# Shaping an antibody interface on an XkdX family protein

The surface covered by this antibody Fv is a mostly helical patch of an XkdX family protein from Bacillota, where acidic side chains lie among hydrophobic ones, together with part of the C-terminal tail.

Target: MAANPLLTKQYAVCVYVYGTRKFETVVADYHEPVKQYAAGTYTLEQIDNALVKGYITEAEYIETMKYTKVEEAPAE

Starting antibody: VH: QVQLVQSGAEVKKPGASVKVSCKASGYTSTIYFINWMRQAPGQGLEWMGWILFRNGLTTYADKFQGRVTFTLDTSISTAYMELSRLRSDDTAVYYCARTDRTSIAFAYWGQGTLVTVSS VL: DVVMTQSPLSLPVTLGQPASISCRSSQSLLAGNGKNYLHWYLQKPGQSPQLLIYLASNRASGVPDRFSGSGSGTDFTLKISRVEAEDVGVYYCMQSGQQHKTFGQGTKLEIK

This is the structural model for those sequences.
Amino acid sequence: MAANPLLTKQYAVCVYVYGTRKFETVVADYHEPVKQYAAGTYTLEQIDNALVKGYITEAEYIETMKYTKVEEAPAE
Amino acid sequence: QVQLVQSGAEVKKPGASVKVSCKASGYTSTIYFINWMRQAPGQGLEWMGWILFRNGLTTYADKFQGRVTFTLDTSISTAYMELSRLRSDDTAVYYCARTDRTSIAFAYWGQGTLVTVSS
Amino acid sequence: DVVMTQSPLSLPVTLGQPASISCRSSQSLLAGNGKNYLHWYLQKPGQSPQLLIYLASNRASGVPDRFSGSGSGTDFTLKISRVEAEDVGVYYCMQSGQQHKTFGQGTKLEIK
């Protein structure tokens, strides 16, 4: 039930760092854990690079960034 | 209440450059993309690329790589598109559009800027 | 790049009748999160494009319920249940599932 930490790390490295795996092939229960891991582990430059290189989509980038401190609350 | 307002029409000669501005209002977040499109007279829409407002990171369509440059002035919430070495077939209406954060659809469009390239 | 193919390219319709526009992509637009990154825009004469349908089937704010979108993967359809005069213009599908965005050729809807 709970995400395996080792598998979460393996998915995150393949998706964000190497670009050898897309979220489409990541087990669905691991999608949010992998984004959380990446946001807490990789630098903003690494996450930005994953976007530019097309390793992640704009939607996946935005979802990942919601787990970082960069995301601000919307204006009222 | 998101609004995108573009600079006015331009007439240019072949070989010149043009810089179109796109001012966004109604936002406080920097995690959004400004996309640029163009539309030649009587033709369909063509995507030129995007700029990420957070840090100025860009992606350009292959056709425009090397001729187009996107920049930002974050202090006035404005994106710019500069196209160099203009040709007559660059005559088009140029649009900026902003993505919706959830759908990645182009939810907000500028009014368009006509650029005419003629001798 | 993903090629988007619309059909038909010209669509004359009698006022009050239904209309249907097809959009096909050269690659699946169904993402790992279960969403189809396919959107529909209307460009009325002399205006900027406006978003009608996002993520294949969701109406944008202010869009009448006579507009509906359907489809998944590579085949998508926009339907207008009862065409009104204000629906005249060019309809475009667009994919946002890849880094480089691509539009269909456009479908010009006219009242005959």

All structures and outcomes here come from prediction rather than measurement, so real binding may differ. Numbering runs sequentially along each chain. Antibody residues are marked heavy or light, and all others belong to the target. Each design modifies the working design, the best so far, and its swaps carry forward only where stated.

## The helical face and its borders

The first design changes heavy Phe33 to Lys in CDR-H1 and heavy Trp50 to Ile in CDR-H2. The phenylalanine rests against target Leu51, Glu58 and Ile62, while the tryptophan meets Leu51 and hydrogen-bonds to Glu58. Predicted affinity decreases sharply, and the antibody cannot be placed reliably. Losing two rings while putting a charge beside hydrophobic residues is a likely cause.

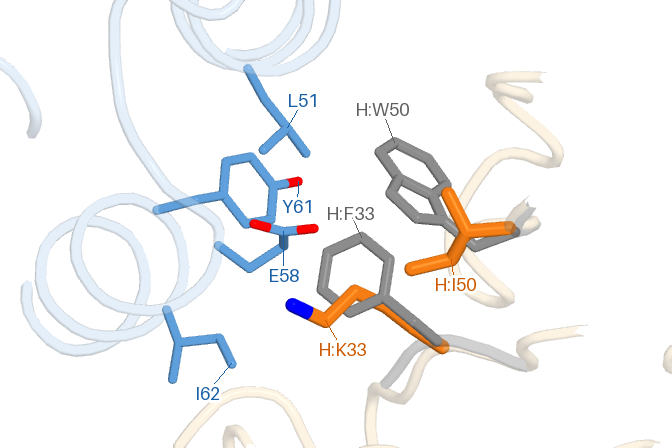
Heavy Phe33 to Lys and Trp50 to Ile, overlaid on the earlier pose, with old side chains gray, new ones orange, and target Leu51, Glu58, Tyr61 and Ile62 blue. Only one of the repeated predictions is pictured each time, with dashes for its possible hydrogen bonds; the description keeps to bonds found in a majority of the models.

Next come heavy Ile104 to Ala in CDR-H3 and light Gly97 to Val in CDR-L3. The isoleucine lies against Glu58 and Ala59, and the glycine grazes Thr57. The modelled interaction gets weaker. Alanine only brushes Ala59 and valine adds little, so lost packing may outweigh contacts gained elsewhere with Leu44 and Val70.

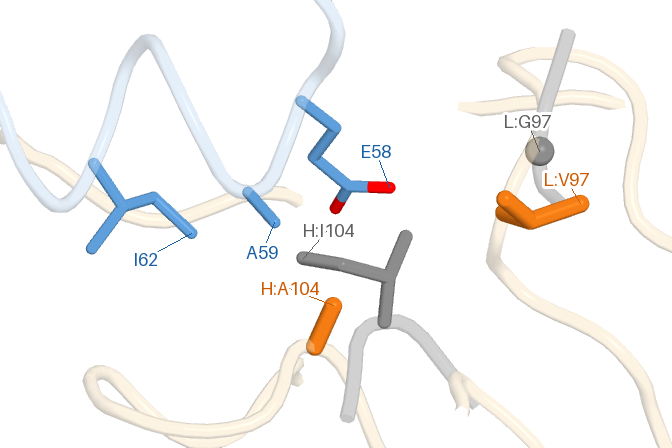
Heavy Ile104 to Ala and light Gly97 to Val, with target Glu58, Ala59 and Ile62.

Heavy Ile31 to Val shortens a side chain that skims Tyr61, Ile62, Met65, Val70 and Glu71. It comes with heavy Arg54 to Lys, where arginine forms a salt bridge with Asp48 and a hydrogen bond to Tyr61. The pair is predicted to destabilize the complex greatly, and no dependable pose emerges. Both swaps conserve chemistry but reduce reach, which may matter here.

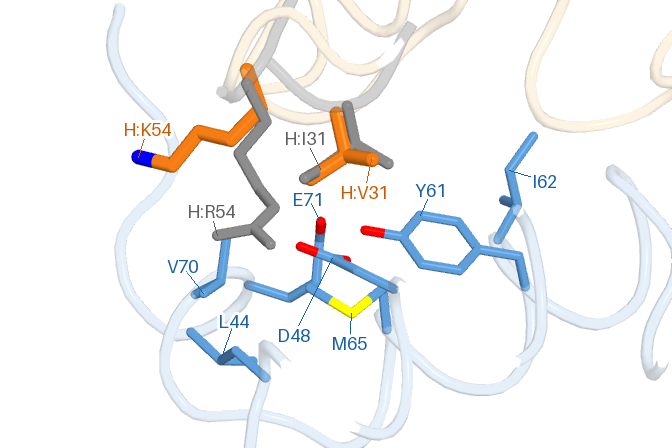
Heavy Arg54 to Lys and Ile31 to Val, with target Asp48, Tyr61, Met65 and Val70.

In CDR-L1, light Leu30 to Gln joins light Gly32 to Gln. Both original residues graze Glu24, and the glycine also grazes His31. The predicted effect is negative. Light Gln32 settles against both target residues, while light Gln30 holds no lasting contact. These contacts do not explain the decline.

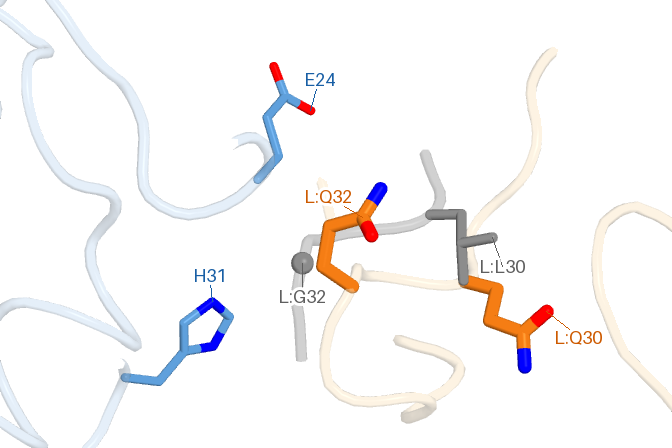
Light Gly32 to Gln and Leu30 to Gln, with target Glu24 and His31.

Heavy Leu52 to Met and light Tyr37 to Lys replace residues resting on Tyr61 and Ala59, respectively. Predicted affinity decreases. Methionine keeps its contact, but lysine scarcely reaches Ala59. The two flexible side chains may offer a less well-formed surface.

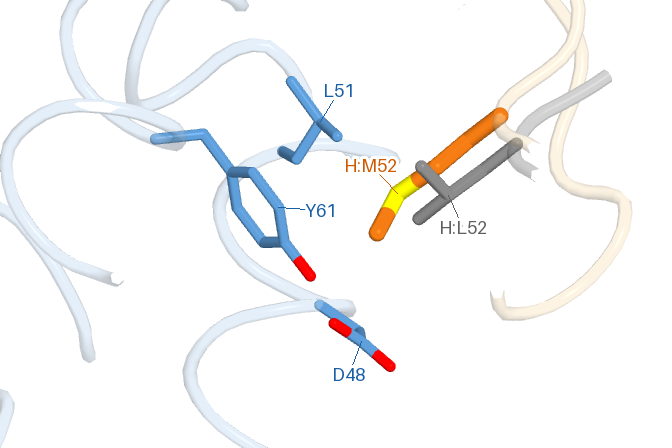
Heavy Leu52 to Met, with target Asp48, Leu51 and Tyr61.

## The tail and the region around Glu58

Heavy Ser29 to Tyr is paired with light Gln99 to Arg. The serine brushes Glu71, and the glutamine hydrogen-bonds to the Val52 backbone. The modelled interaction gets stronger, making this the working design. Tyrosine lies against Glu72, arginine bonds to the Leu51 backbone, and heavy Ile31 closes onto Val70. Fuller coverage of the tail and positive charge near an acidic surface could each help.

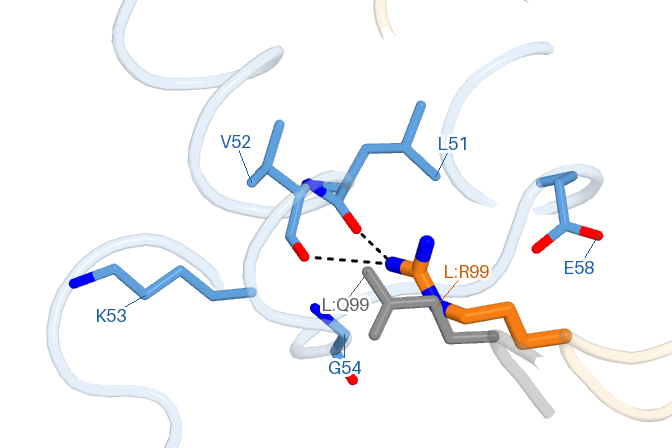
Light Gln99 to Arg, with target Leu51, Val52 and Glu58.

The next swaps are heavy Leu57 to Phe, at a contact with Val52, and light Lys101 to Arg, at a salt bridge with Glu58. Predicted affinity is essentially unchanged, and neither is kept. Both contacts survive. Light Arg99 gains a salt bridge to Glu58 while heavy Arg54 loses its bond to Tyr61, perhaps an even trade.

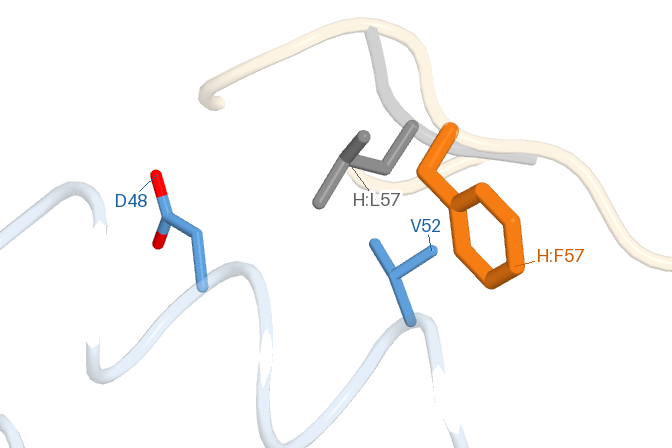
Heavy Leu57 to Phe, with target Asp48 and Val52.

Heavy Thr30 to Lys replaces a residue that bonds to the Glu71 backbone and meets Ala73. Alongside it, light Gly32 to Ala adds a methyl where glycine skims His31. The predicted effect is positive, and both enter the working design. Lysine only grazes Glu72, but alanine fits against Phe23 and Glu24. That packing is a plausible source of the gain, though neither swap is tested alone.

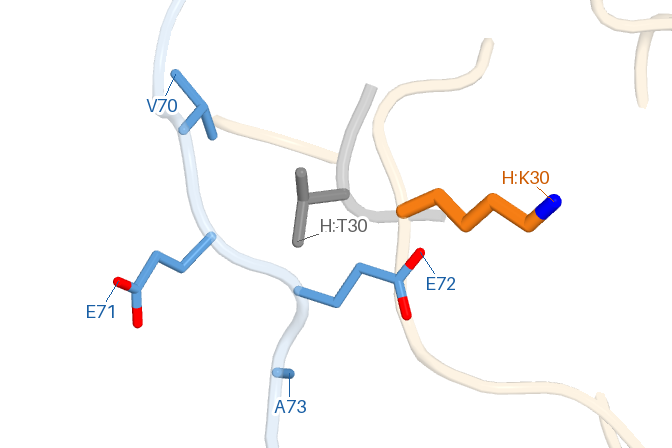
Heavy Thr30 to Lys, with target Val70, Glu71, Glu72 and Ala73.

Two rings change in heavy Tyr29 to His and light Tyr37 to Thr. The first now lightly touches Glu72 and Ala73, and the second rests on Ala59. The modelled interaction holds steady, so the working design stays. Histidine brushes Glu71 and threonine loses contact, while heavy Ile104 gains packing against Glu58, possibly compensating.

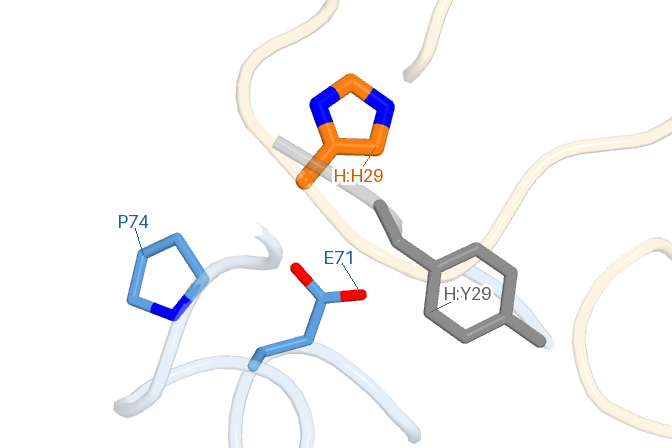
Heavy Tyr29 to His, with the earlier binder overlaid on the new pose beside target Glu71 and Pro74.

Heavy Ile31 to Tyr alters a residue nestled against Ile62, Met65 and Val70, while light Arg99 to Val replaces one bonded to the Leu51 and Val52 backbones. A large decrease in predicted affinity follows. Tyrosine loses Ile62, valine hardly reaches Leu51, and heavy Trp50 and heavy Arg54 lose hydrogen bonds to Glu58 and Tyr61. Valine's side chain cannot donate hydrogen bonds, and the bulky ring may displace its neighbours.

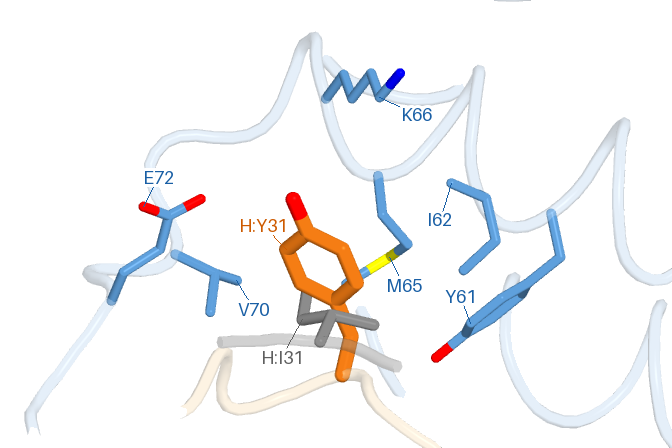
Heavy Ile31 to Tyr, with target Ile62, Met65 and Val70.

Another design combines heavy Trp50 to Tyr and light Lys101 to Asn, both at polar contacts with Glu58, with heavy Ile104 to Asn and light Tyr37 to Leu, both resting on Ala59. The modelled interaction gets much weaker. Heavy Tyr50 and heavy Asn104 still pack, but light Leu37 loses contact, and neither replacement facing Glu58 bonds to it. Depriving this carboxylate of partners is probably costly.

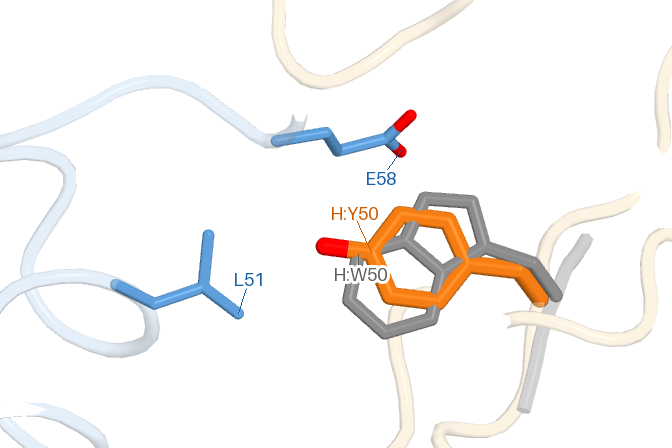
Heavy Trp50 to Tyr, with target Leu51 and Glu58.

## The rim and the heavy-chain loops

Heavy Thr28 to Ser changes a residue that skims Glu72 and Ala73. With it come heavy Thr102 to Glu and light His100 to Gln, at positions without lasting contacts, and light Gly97 to His, where glycine grazes Thr57. The set is predicted to stabilize the complex and becomes the working design. Of the new residues, only heavy Glu102 engages the target steadily, through a salt bridge with Lys66. Light Arg99 also moves a backbone bond from Val52 to Ile56 and leans on Glu58. Either change could contribute.

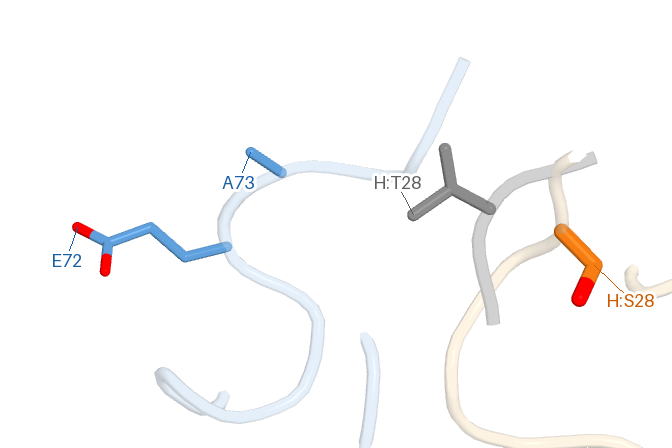
Heavy Thr28 to Ser, with target Glu72 and Ala73.

Heavy Arg54 to Tyr replaces the polar partner of Asp48 and Tyr61, and heavy Leu57 to Ile reshapes a contact with Asp48 and Val52. The predicted effect is neutral, and neither swap is retained. Isoleucine keeps its contacts, while tyrosine lies against Met65 and Val70, suggesting that hydrophobic packing can offset the lost bonds.

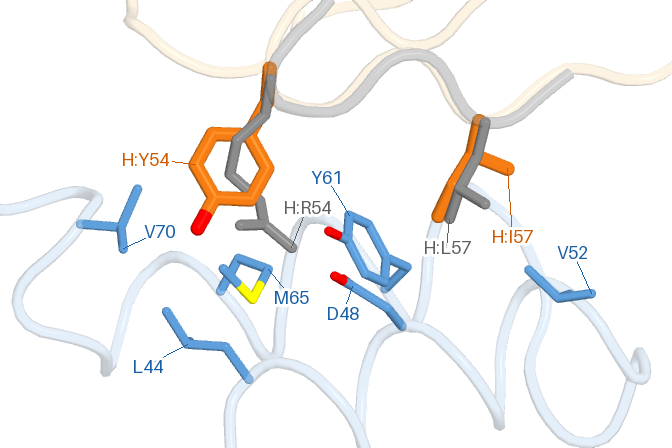
Heavy Arg54 to Tyr and Leu57 to Ile, with target Asp48, Val52, Met65 and Val70.

Next are heavy Ser28 to Thr, at a position lacking steady contact, and heavy Tyr29 to Asn, where the ring now rests on Pro74. Predicted affinity stays level, and the working design stands. Threonine takes over Pro74, perhaps compensating as asparagine only brushes Glu71. Heavy Glu102 loses its salt bridge without evident cost.

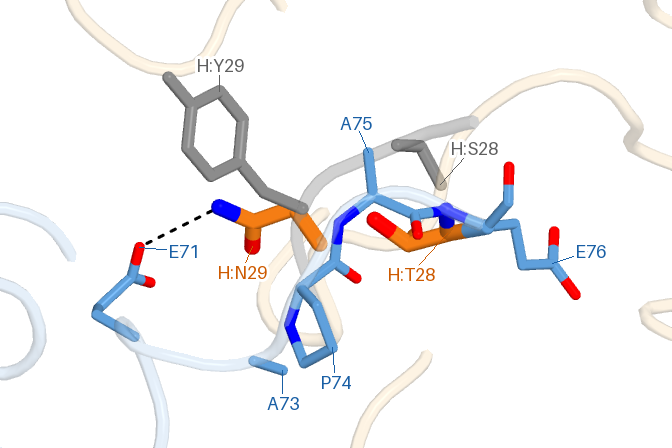
Heavy Ser28 to Thr and Tyr29 to Asn, with target Glu71, Ala73 and Pro74.

Heavy Lys30 to Pro and heavy Leu52 to Arg replace a residue grazing Val70 and Glu71 and one lying against Tyr61. The predicted effect is strongly negative. Proline meets Glu72 and arginine adds a hydrogen bond to Tyr61, but heavy Ile31 loses its Val70 packing and light Arg99 its Ile56 bond. A constrained loop or a partly buried charge may be responsible.

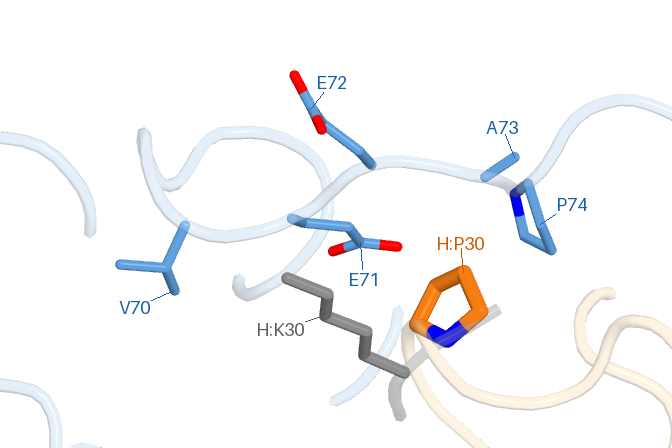
Heavy Lys30 to Pro, with target Val70 through Pro74.

Heavy Arg101 to Leu removes a side chain that pairs with Glu71 despite lying against positively charged Lys66. Light Tyr37 to Phe removes a hydroxyl from the ring on Ala59. The modelled interaction gets weaker. Phenylalanine keeps its contact, leucine merely skims Ile62, and light Arg99 loses its hold on Ile56 and Glu58. The missing salt bridges probably outweigh any relief from repulsion.

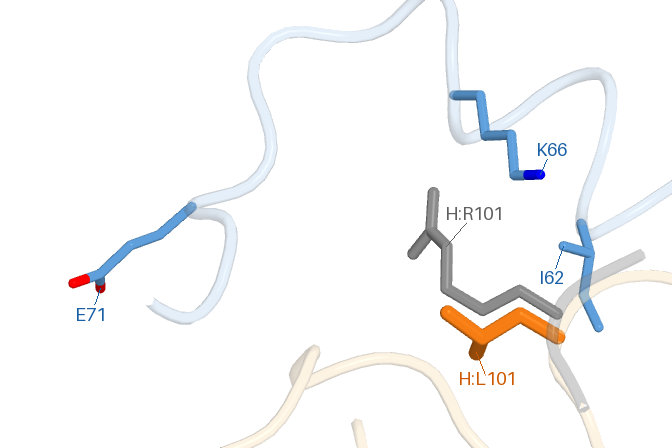
Heavy Arg101 to Leu, with target Ile62, Lys66 and Glu71.

Heavy Arg54 to Tyr returns at the Asp48 and Tyr61 contacts, with heavy Glu102 to His at the Lys66 salt bridge, light Ala32 to Leu against Phe23 and Glu24, and light Tyr37 to Asn against Ala59. Predicted affinity decreases steeply. Tyrosine again meets Met65 and Val70, histidine hydrogen-bonds to Lys66, leucine loses Phe23, and asparagine disengages. Since heavy Tyr54 is tolerated in an earlier design, the other swaps or their combination seem likelier causes.

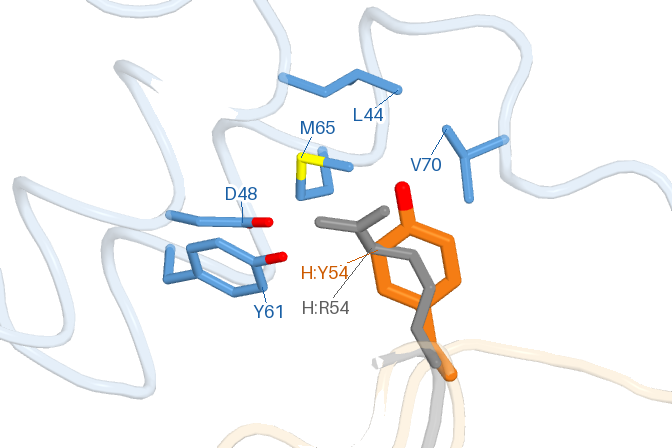
Heavy Arg54 to Tyr, with target Asp48, Tyr61, Met65 and Val70.

## The whole interface

The best design carries heavy Ser28, Tyr29, Lys30 and Glu102, with light Ala32, His97, Arg99 and Gln100. Its predicted affinity is far higher than the starting antibody's.

Final antibody: VH: QVQLVQSGAEVKKPGASVKVSCKASGYSYKIYFINWMRQAPGQGLEWMGWILFRNGLTTYADKFQGRVTFTLDTSISTAYMELSRLRSDDTAVYYCARTDRESIAFAYWGQGTLVTVSS VL: DVVMTQSPLSLPVTLGQPASISCRSSQSLLAANGKNYLHWYLQKPGQSPQLLIYLASNRASGVPDRFSGSGSGTDFTLKISRVEAEDVGVYYCMQSHQRQKTFGQGTKLEIK

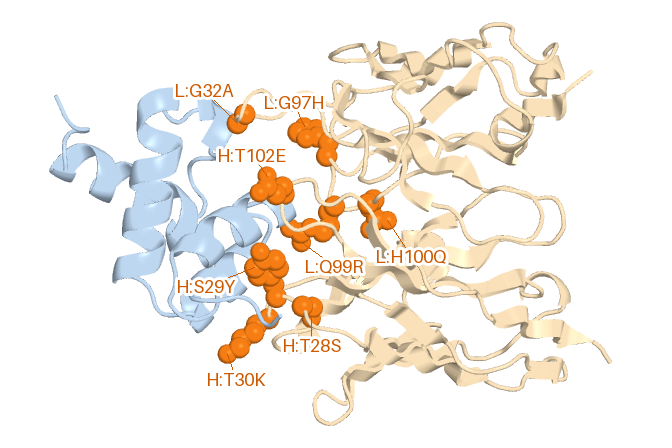
The final complex, with the target pale blue, the binder pale orange and side chains that differ from the start as orange spheres.

The predictions favor an aromatic centre, with heavy Phe33 and Trp50 over target Leu51, and polar partners for Glu58 from heavy Trp50, light Arg99 and lysine or arginine at light 101. Around this, they favor aliphatic side chains at heavy 31, 52 and 104, a hydrophobic one at heavy 57, and a small alanine at light 32. Heavy Arg101 suits Glu71, while heavy 54 can offer either arginine to Asp48 or tyrosine to Met65 and Val70.

Heavy 28 and 29 tolerate variety along the tail, and neither the light Tyr37 ring nor the Lys66 salt bridge appears essential. Because the swaps come in groups, these preferences remain inferences. On that basis, the predictions argue against stripping Glu58 of partners, placing charge at heavy 33 or 52, resizing heavy Ile31, or putting proline at heavy 30.